Biochemist: The surface this minibinder covers is a patch of strands, helices and loops on a 4'-phosphopantetheinyl transferase domain-containing protein from Aurantimicrobium.

The target sequence is MSESFVLLWGAISLSEQESDELYPLLTPSERARAASLGHVLSQRYLSGRYLARKLGGDILGQAWTSVIPVAQCSECGMDHGAITLKGTDVHISLSSSGSAVVAAGIRGQHIGVDIEQGNLGDSREVAGKAGTQTVTLGSWCEYEAVVKAMGVGNTVSIDELDPTVISSQYTVHKATQHERFVLAVAVSR

The starting binder is MKIEVASNVLADLVIEGGFLAEIDYGEKEVRIYGADDESAEALREAFKDWAFEVLSDRNYLFREQ

Predicted structure:
């Protein structure tokens, strides 16, 4: 049951054909966002929106061209929240690092995914409520996945998460090594 | 190979081949979009113990048995 999510791997940039297919389908919000970014960030953003449509179409059993992703933060209204597919109960989380983009999707539950180029045991310094602390890349990846699934963005520090509360409300899959990438997924119960 | 570790082989293949790889953990399937012949060969070797189906040109399905 907790293994029912779908994961989609793709490259950080779109081919010319993929761009030609996607661009006519972009919403006004997506066009505005892509236009506000430099080329590299715009390609990363558009690749994510392409993957969300492809994955959403497969989960819903419908043409990917009919899928409309909506990614609005419920607290601030900015375009950095969890993705939902308009008119459905499908939730999608996106993450990119290096040359890879991943999308993770599920019906009826909240989901978060994080991918980081590097190794599970690499050290990373992060700001916490009590100041700078050192964590492993694996632990960082799990934290990012959890906060994405919770929909709280960066309003909760890693040292503020109560492991007992989190495990009661989420299935946090341990971070795993996939060649040069670390990947973690969290799904609400 | 089990579905739980399929990403171990897919991450680099996707980047090198420029295709999409979808992993459905519930159905224990990997679906491939847009893989050329060279990528398909690599995928068939990596997933040689799995059931294999051609869905359409450059699109494939691997199913854990």

Structural biologist: Every structure and binding outcome here is computed, not measured. The binder's first strand pairs with the target strand carrying L7 and W9, while its first helix lies over target W9 and H178.

Biochemist: Binder Y25, in a loop, rests against target E3, F5 and L7. Would Y25->F make the binder better?

Structural biologist: Probably not; it looks about the same, so the starting design stays. F25 keeps F5 and L7, leaves E3 and forms a backbone hydrogen bond with F5. The hydroxyl seems dispensable.

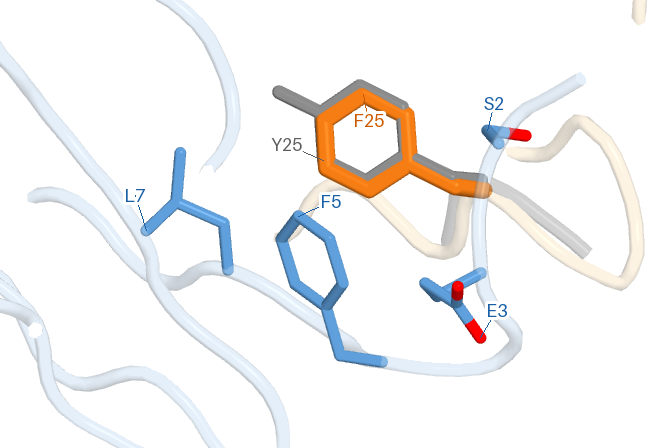
Y25->F beside target E3, F5 and L7, with the old side chain gray, the new one orange and target residues blue. The close-ups each come from a single predicted structure, whose polar contacts are dashed; only those that persist from model to model count as bonds in the text.

Biochemist: Binder K28, in the second strand, and E41, in the second helix, have no stable target contacts. Does K28->R/E41->K loosen the hold?

Structural biologist: No, the predicted hold becomes firmer, making this the running best. Neither new residue settles against the target, though binder Y25 now reaches target M1. Added positive charge might suit the acidic surface, but the contacts don't explain the gain.

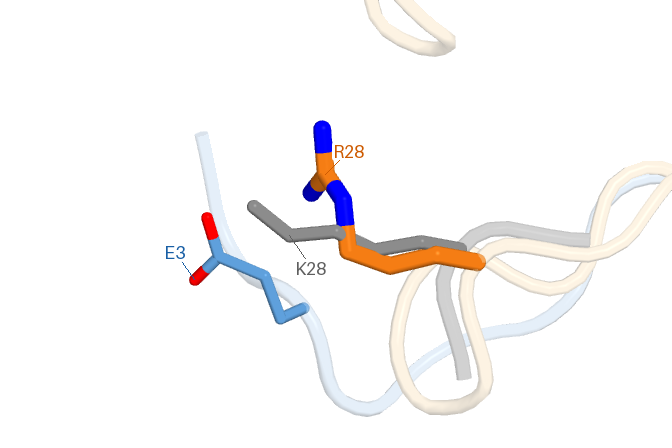
K28->R with target E3.

Biochemist: Second-strand Y33 hydrogen-bonds to target D58. Say we engineer Y33->K into the binder. Gain, loss or no real change?

Structural biologist: A predicted gain, and it carries forward. K33 forms a salt bridge with D58, whose carboxylate probably favors a charged partner over a neutral hydroxyl.

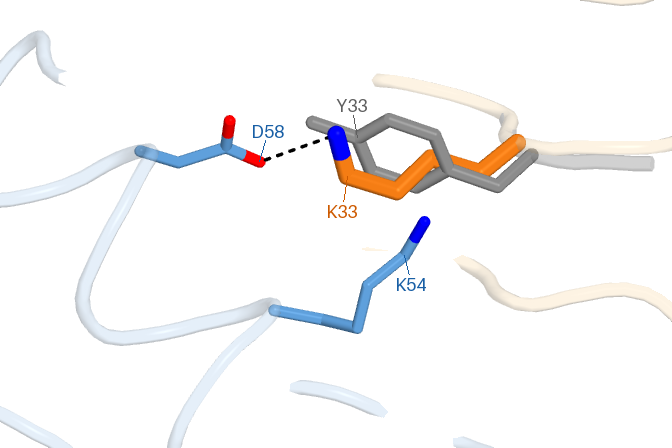
Y33->K with target K54 and D58.

Biochemist: Nearby, binder R31 just grazes target D58. Describe the change in predicted affinity from R31->Y.

Structural biologist: Predicted affinity falls, so R31 stays. Y31 finds no lasting contact. Even a loosely placed positive charge may help near D58.

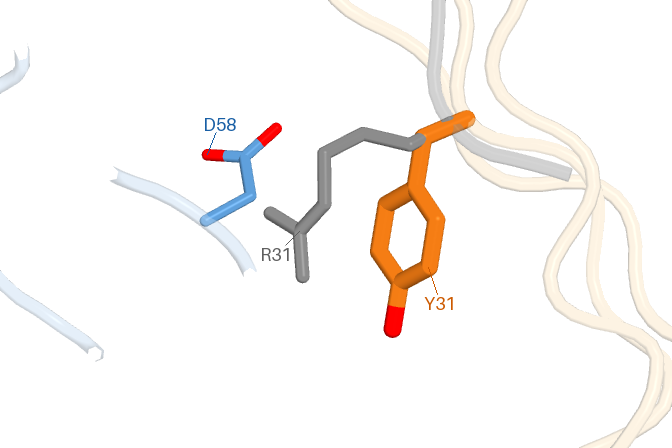
R31->Y with target D58.

Biochemist: Binder F19, in a loop, brushes target W9 and G10. First-strand I23 packs against target L7 and pairs with its backbone. Does F19->L/I23->T weaken the interaction?

Structural biologist: Yes, the modelled interaction weakens sharply. L19 only skims W9, and T23 keeps the backbone bond but loses the packing. Less hydrophobic cover on L7 is a plausible cause, though either change could contribute.

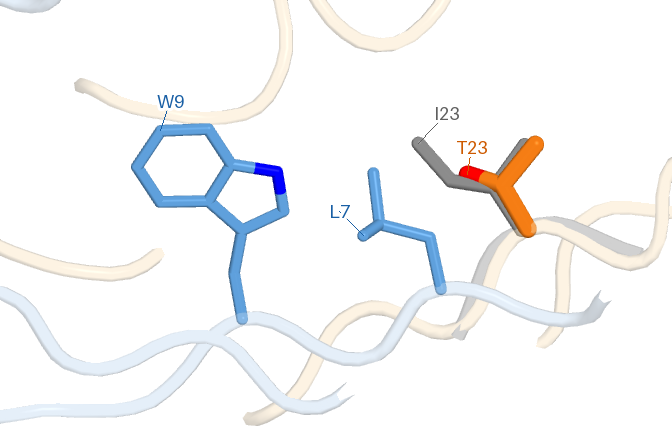
I23->T with target L7 and W9.

Biochemist: In the running best, first-helix S7 hydrogen-bonds to target W9 and sits against W9 and H178. First-strand L20 lies on target L51 and K54. Would S7->H/L20->H improve the binder?

Structural biologist: Probably not; it looks far worse, with no reliable placement on the target. Histidine may be too bulky at 7 or too polar at 20, and this step cannot separate the two.

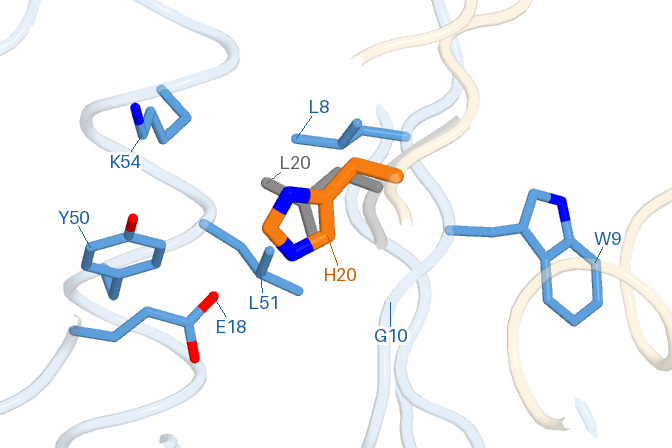
L20->H with target Y50, L51 and K54.

Biochemist: Binder Y25 now lies against target F5 and L7, with a backbone bond to F5. Does Y25->W reduce the hold?

Structural biologist: Yes, the predicted hold is greatly reduced. W25 keeps both kinds of contact with F5 but trades L7 for target H173. The larger indole may not fit where tyrosine and phenylalanine do.

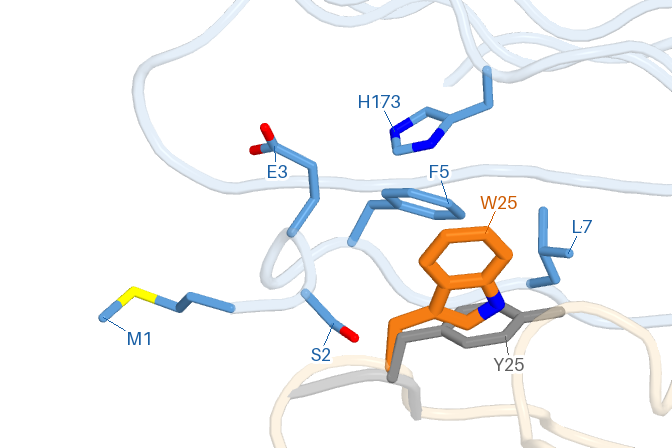
Y25->W with target F5, L7 and H173.

Biochemist: First-strand D24 touches target V6, and binder K33 has its salt bridge to target D58. Say we introduce D24->E/K33->R. Gain, loss or neither?

Structural biologist: A large predicted loss, and the binder's position becomes uncertain. Both charges are preserved, so length or shape may matter, but I can't say at which site.

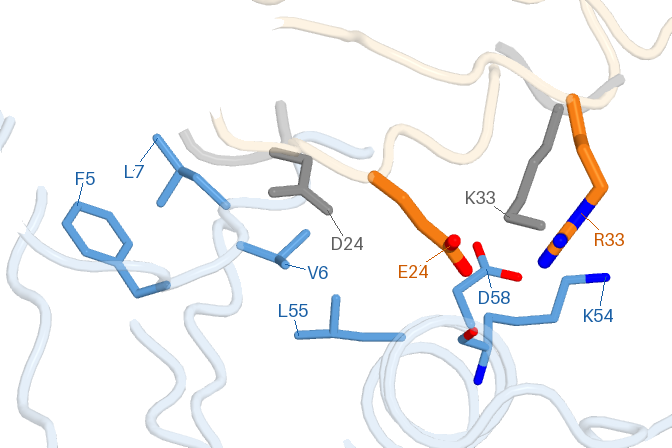
D24->E/K33->R laid onto the earlier pose, with target V6 and D58.

Biochemist: Binder I23 has its backbone bond and packing with target L7. What happens to predicted affinity with I23->D?

Structural biologist: It falls steeply, and no dependable complex emerges. A carboxylate against leucine would probably give up water without finding a partner, and aspartate is also a poor strand former.

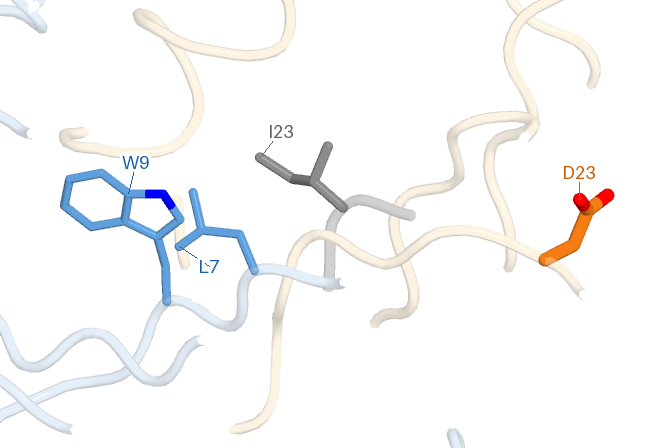
I23->D laid onto the earlier pose, with target L7 and W9.

Biochemist: Binder S7 sits by target W9 and H178. Does S7->G weaken the interaction?

Structural biologist: Yes, severely in the prediction, which no longer places the binder with confidence. Glycine removes the hydroxyl and makes helices more flexible, and either effect could matter.

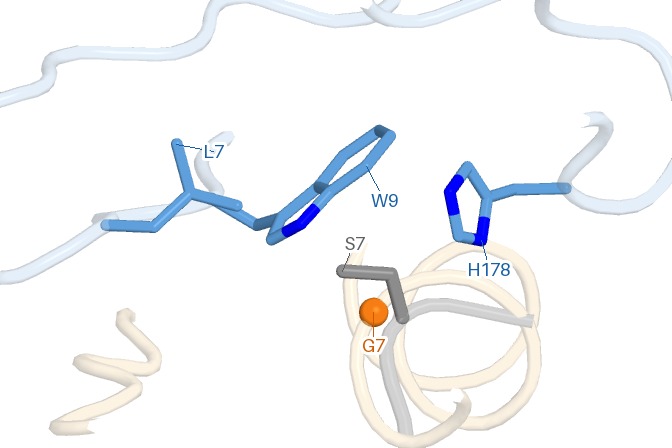
S7->G laid onto the earlier pose, with target W9 and H178.

Biochemist: First-helix V5 has no regular target contact, while binder Y25 lies on target F5 and L7. Would V5->H/Y25->F make the binder better?

Structural biologist: Probably, yes, and it becomes the running best. F25 keeps those contacts and adds target M1, while binder A11 gains target F181. H5 makes no stable contact. Y25->F alone looked neutral, but in an earlier background, so neither change can take the credit.

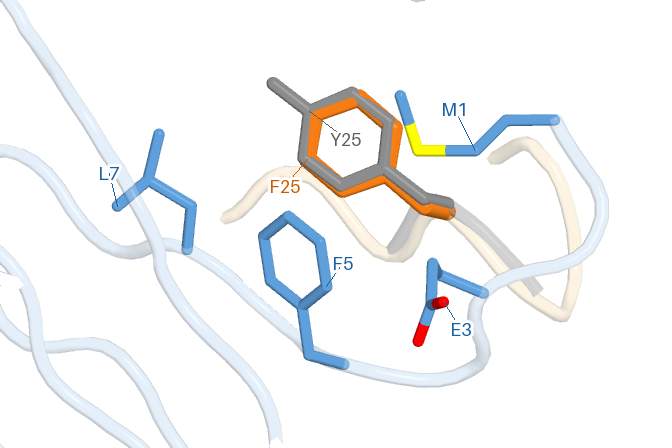
Y25->F with target M1, F5 and L7.

Biochemist: First-strand A21 pairs with the backbone of target W9, and binder R31 now forms a salt bridge with target D58. Does A21->P/R31->D loosen the hold?

Structural biologist: Yes, the predicted hold is far weaker, with no trustworthy binding arrangement. Proline lacks the amide hydrogen used in strand pairing, and aspartate would repel D58. Either could be responsible.

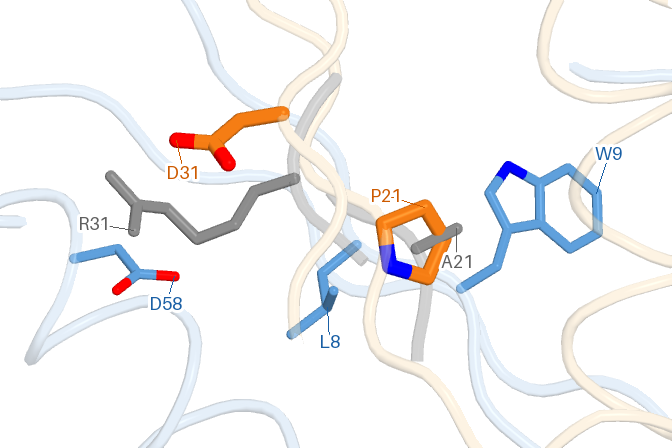
A21->P/R31->D with target W9 and D58.

Biochemist: Binder S7 still hydrogen-bonds to target W9, beside H178. Say we make S7->I. Gain, loss or no real change?

Structural biologist: A large computed loss. I7 touches target L7, W9 and H178, but the hydrogen bond is gone. Binder A11 and I15 lose target F181, and binder L20 loses target K54. Despite new contacts elsewhere, the bulk seems to unseat the helix.

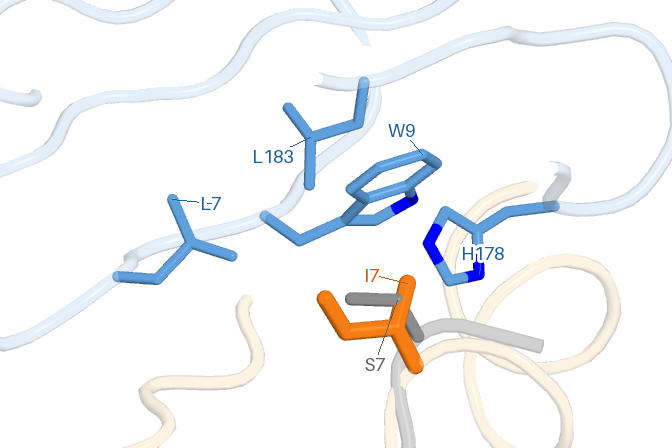
S7->I with target L7, W9 and H178.

Biochemist: First-helix A11 nestles against target W9 and F181. Describe the predicted affinity after A11->D.

Structural biologist: It drops a long way. D11 keeps W9 and hydrogen-bonds to the backbone of target E179, but loses F181. Binder S7 loses its hydrogen bond, and binder I15 and I23 lose packing. This aromatic niche probably accommodates charge poorly.

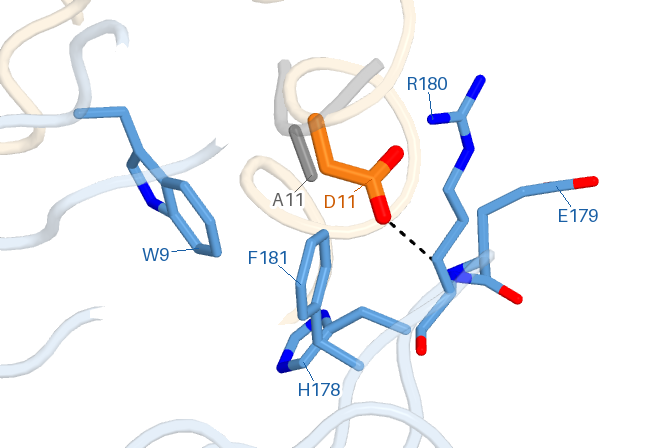
A11->D with target W9, E179 and F181.

Biochemist: Along that helix, D12 forms a salt bridge with target R180 while touching the like-charged E179, and V14 covers target W9 and G10. Does D12->M/V14->I weaken the interaction?

Structural biologist: Yes, the modelled interaction is much weaker. M12 retains only E179, and I14 only W9. The hydrogen bond from binder S7 also goes. Losing the salt bridge may outweigh any relief from repulsion, though V14->I could share the blame.

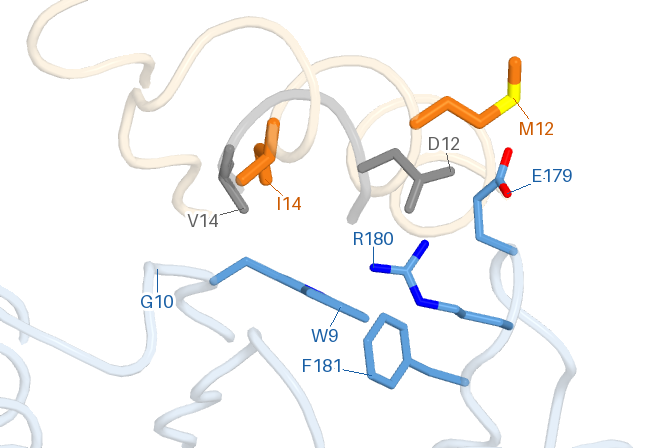
D12->M/V14->I with target W9, G10, E179 and R180.

Biochemist: Binder I23 still lies on target L7. Would I23->M make a better binder?

Structural biologist: Probably not; it looks far worse. M23 keeps both the backbone bond and the packing, so the contacts offer no explanation. Perhaps this site needs a side chain that is both hydrophobic and beta-branched, which threonine, aspartate and methionine each fail to supply.

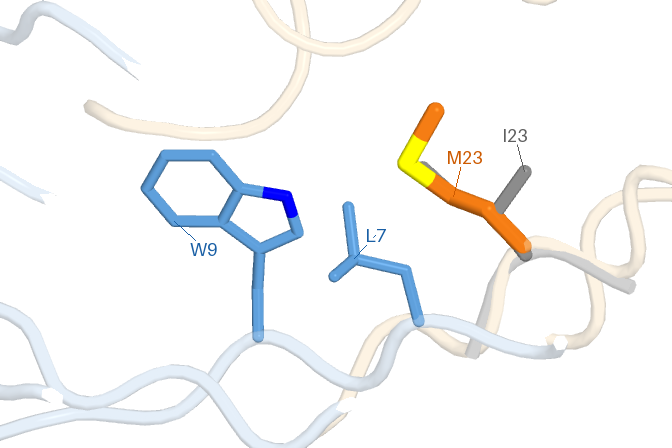
I23->M with target L7 and W9.

Biochemist: Binder S7 hydrogen-bonds to target W9, and its neighbor N8 to target H178. Does S7->L/N8->H reduce the hold?

Structural biologist: Yes, the predicted hold is reduced, though less than with S7->I. Leucine touches W9 and H178 without the hydrogen bond, and H8 bonds to the backbone of target Q177 instead. Binder A11 and I15 again lose target F181, suggesting a shifted helix, but neither change is isolated.

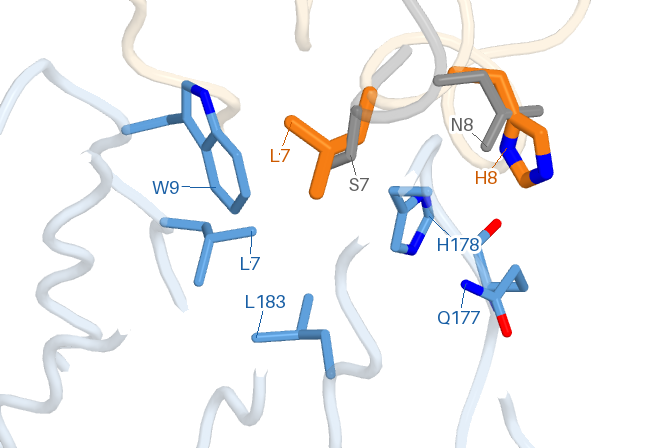
S7->L/N8->H with target W9, Q177 and H178.

Biochemist: Binder A21 pairs with the backbone of target W9. Say we put in A21->S. Gain, loss or neither?

Structural biologist: A large predicted loss. The backbone bond survives, but binder A11, I15 and L20 lose target F181, S99 and K54, respectively. A hydroxyl here may disturb the packing between the binder's strand and helix.

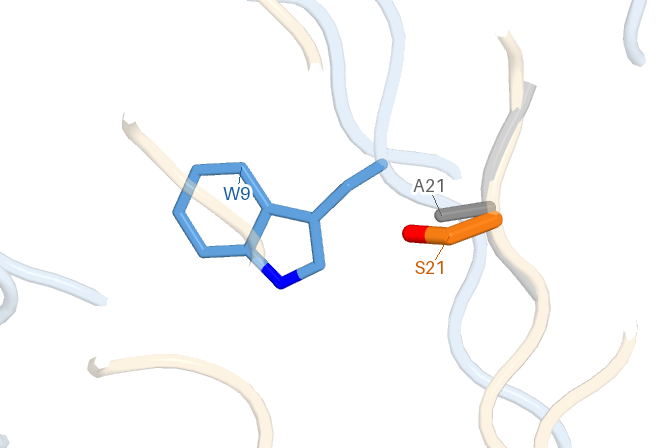
A21->S with target W9.

Biochemist: Which design comes out best overall?

Structural biologist: The one carrying V5->H/Y25->F/K28->R/Y33->K/E41->K. It is predicted to bind far better than the start, with a confidently modelled interface.

Its sequence is MKIEHASNVLADLVIEGGFLAEIDFGEREVRIKGADDESAKALREAFKDWAFEVLSDRNYLFREQ

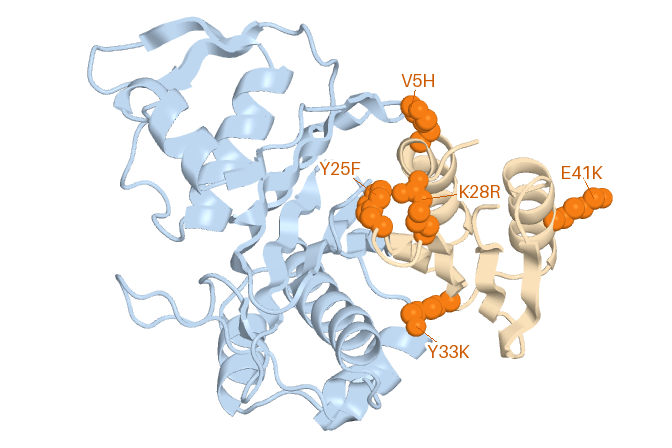
The final complex, with the target pale blue, the binder pale orange and the side chains that differ from the start as orange spheres.

Biochemist: So what does this target want from a binder?

Structural biologist: The predictions favor a strand paired with target W9 and L7, with alanine at binder position 21 and isoleucine at 23, followed by phenylalanine or tyrosine at 25 against target F5 and L7. In the helix, they favor small side chains beside target W9: serine at 7 for its hydrogen bond, and alanine at 11. Positive side chains at 31 and 33 suit target D58.

The best model also keeps binder N8 on target H178, D12 on target R180, and the hydrophobic V14, I15 and L20 against the target, though none was changed alone. The predictions argue against bulk or glycine at 7, negative charge at 11, polar side chains at 21 or 23, methionine at 23, tryptophan at 25 and removing the positive charge at 31.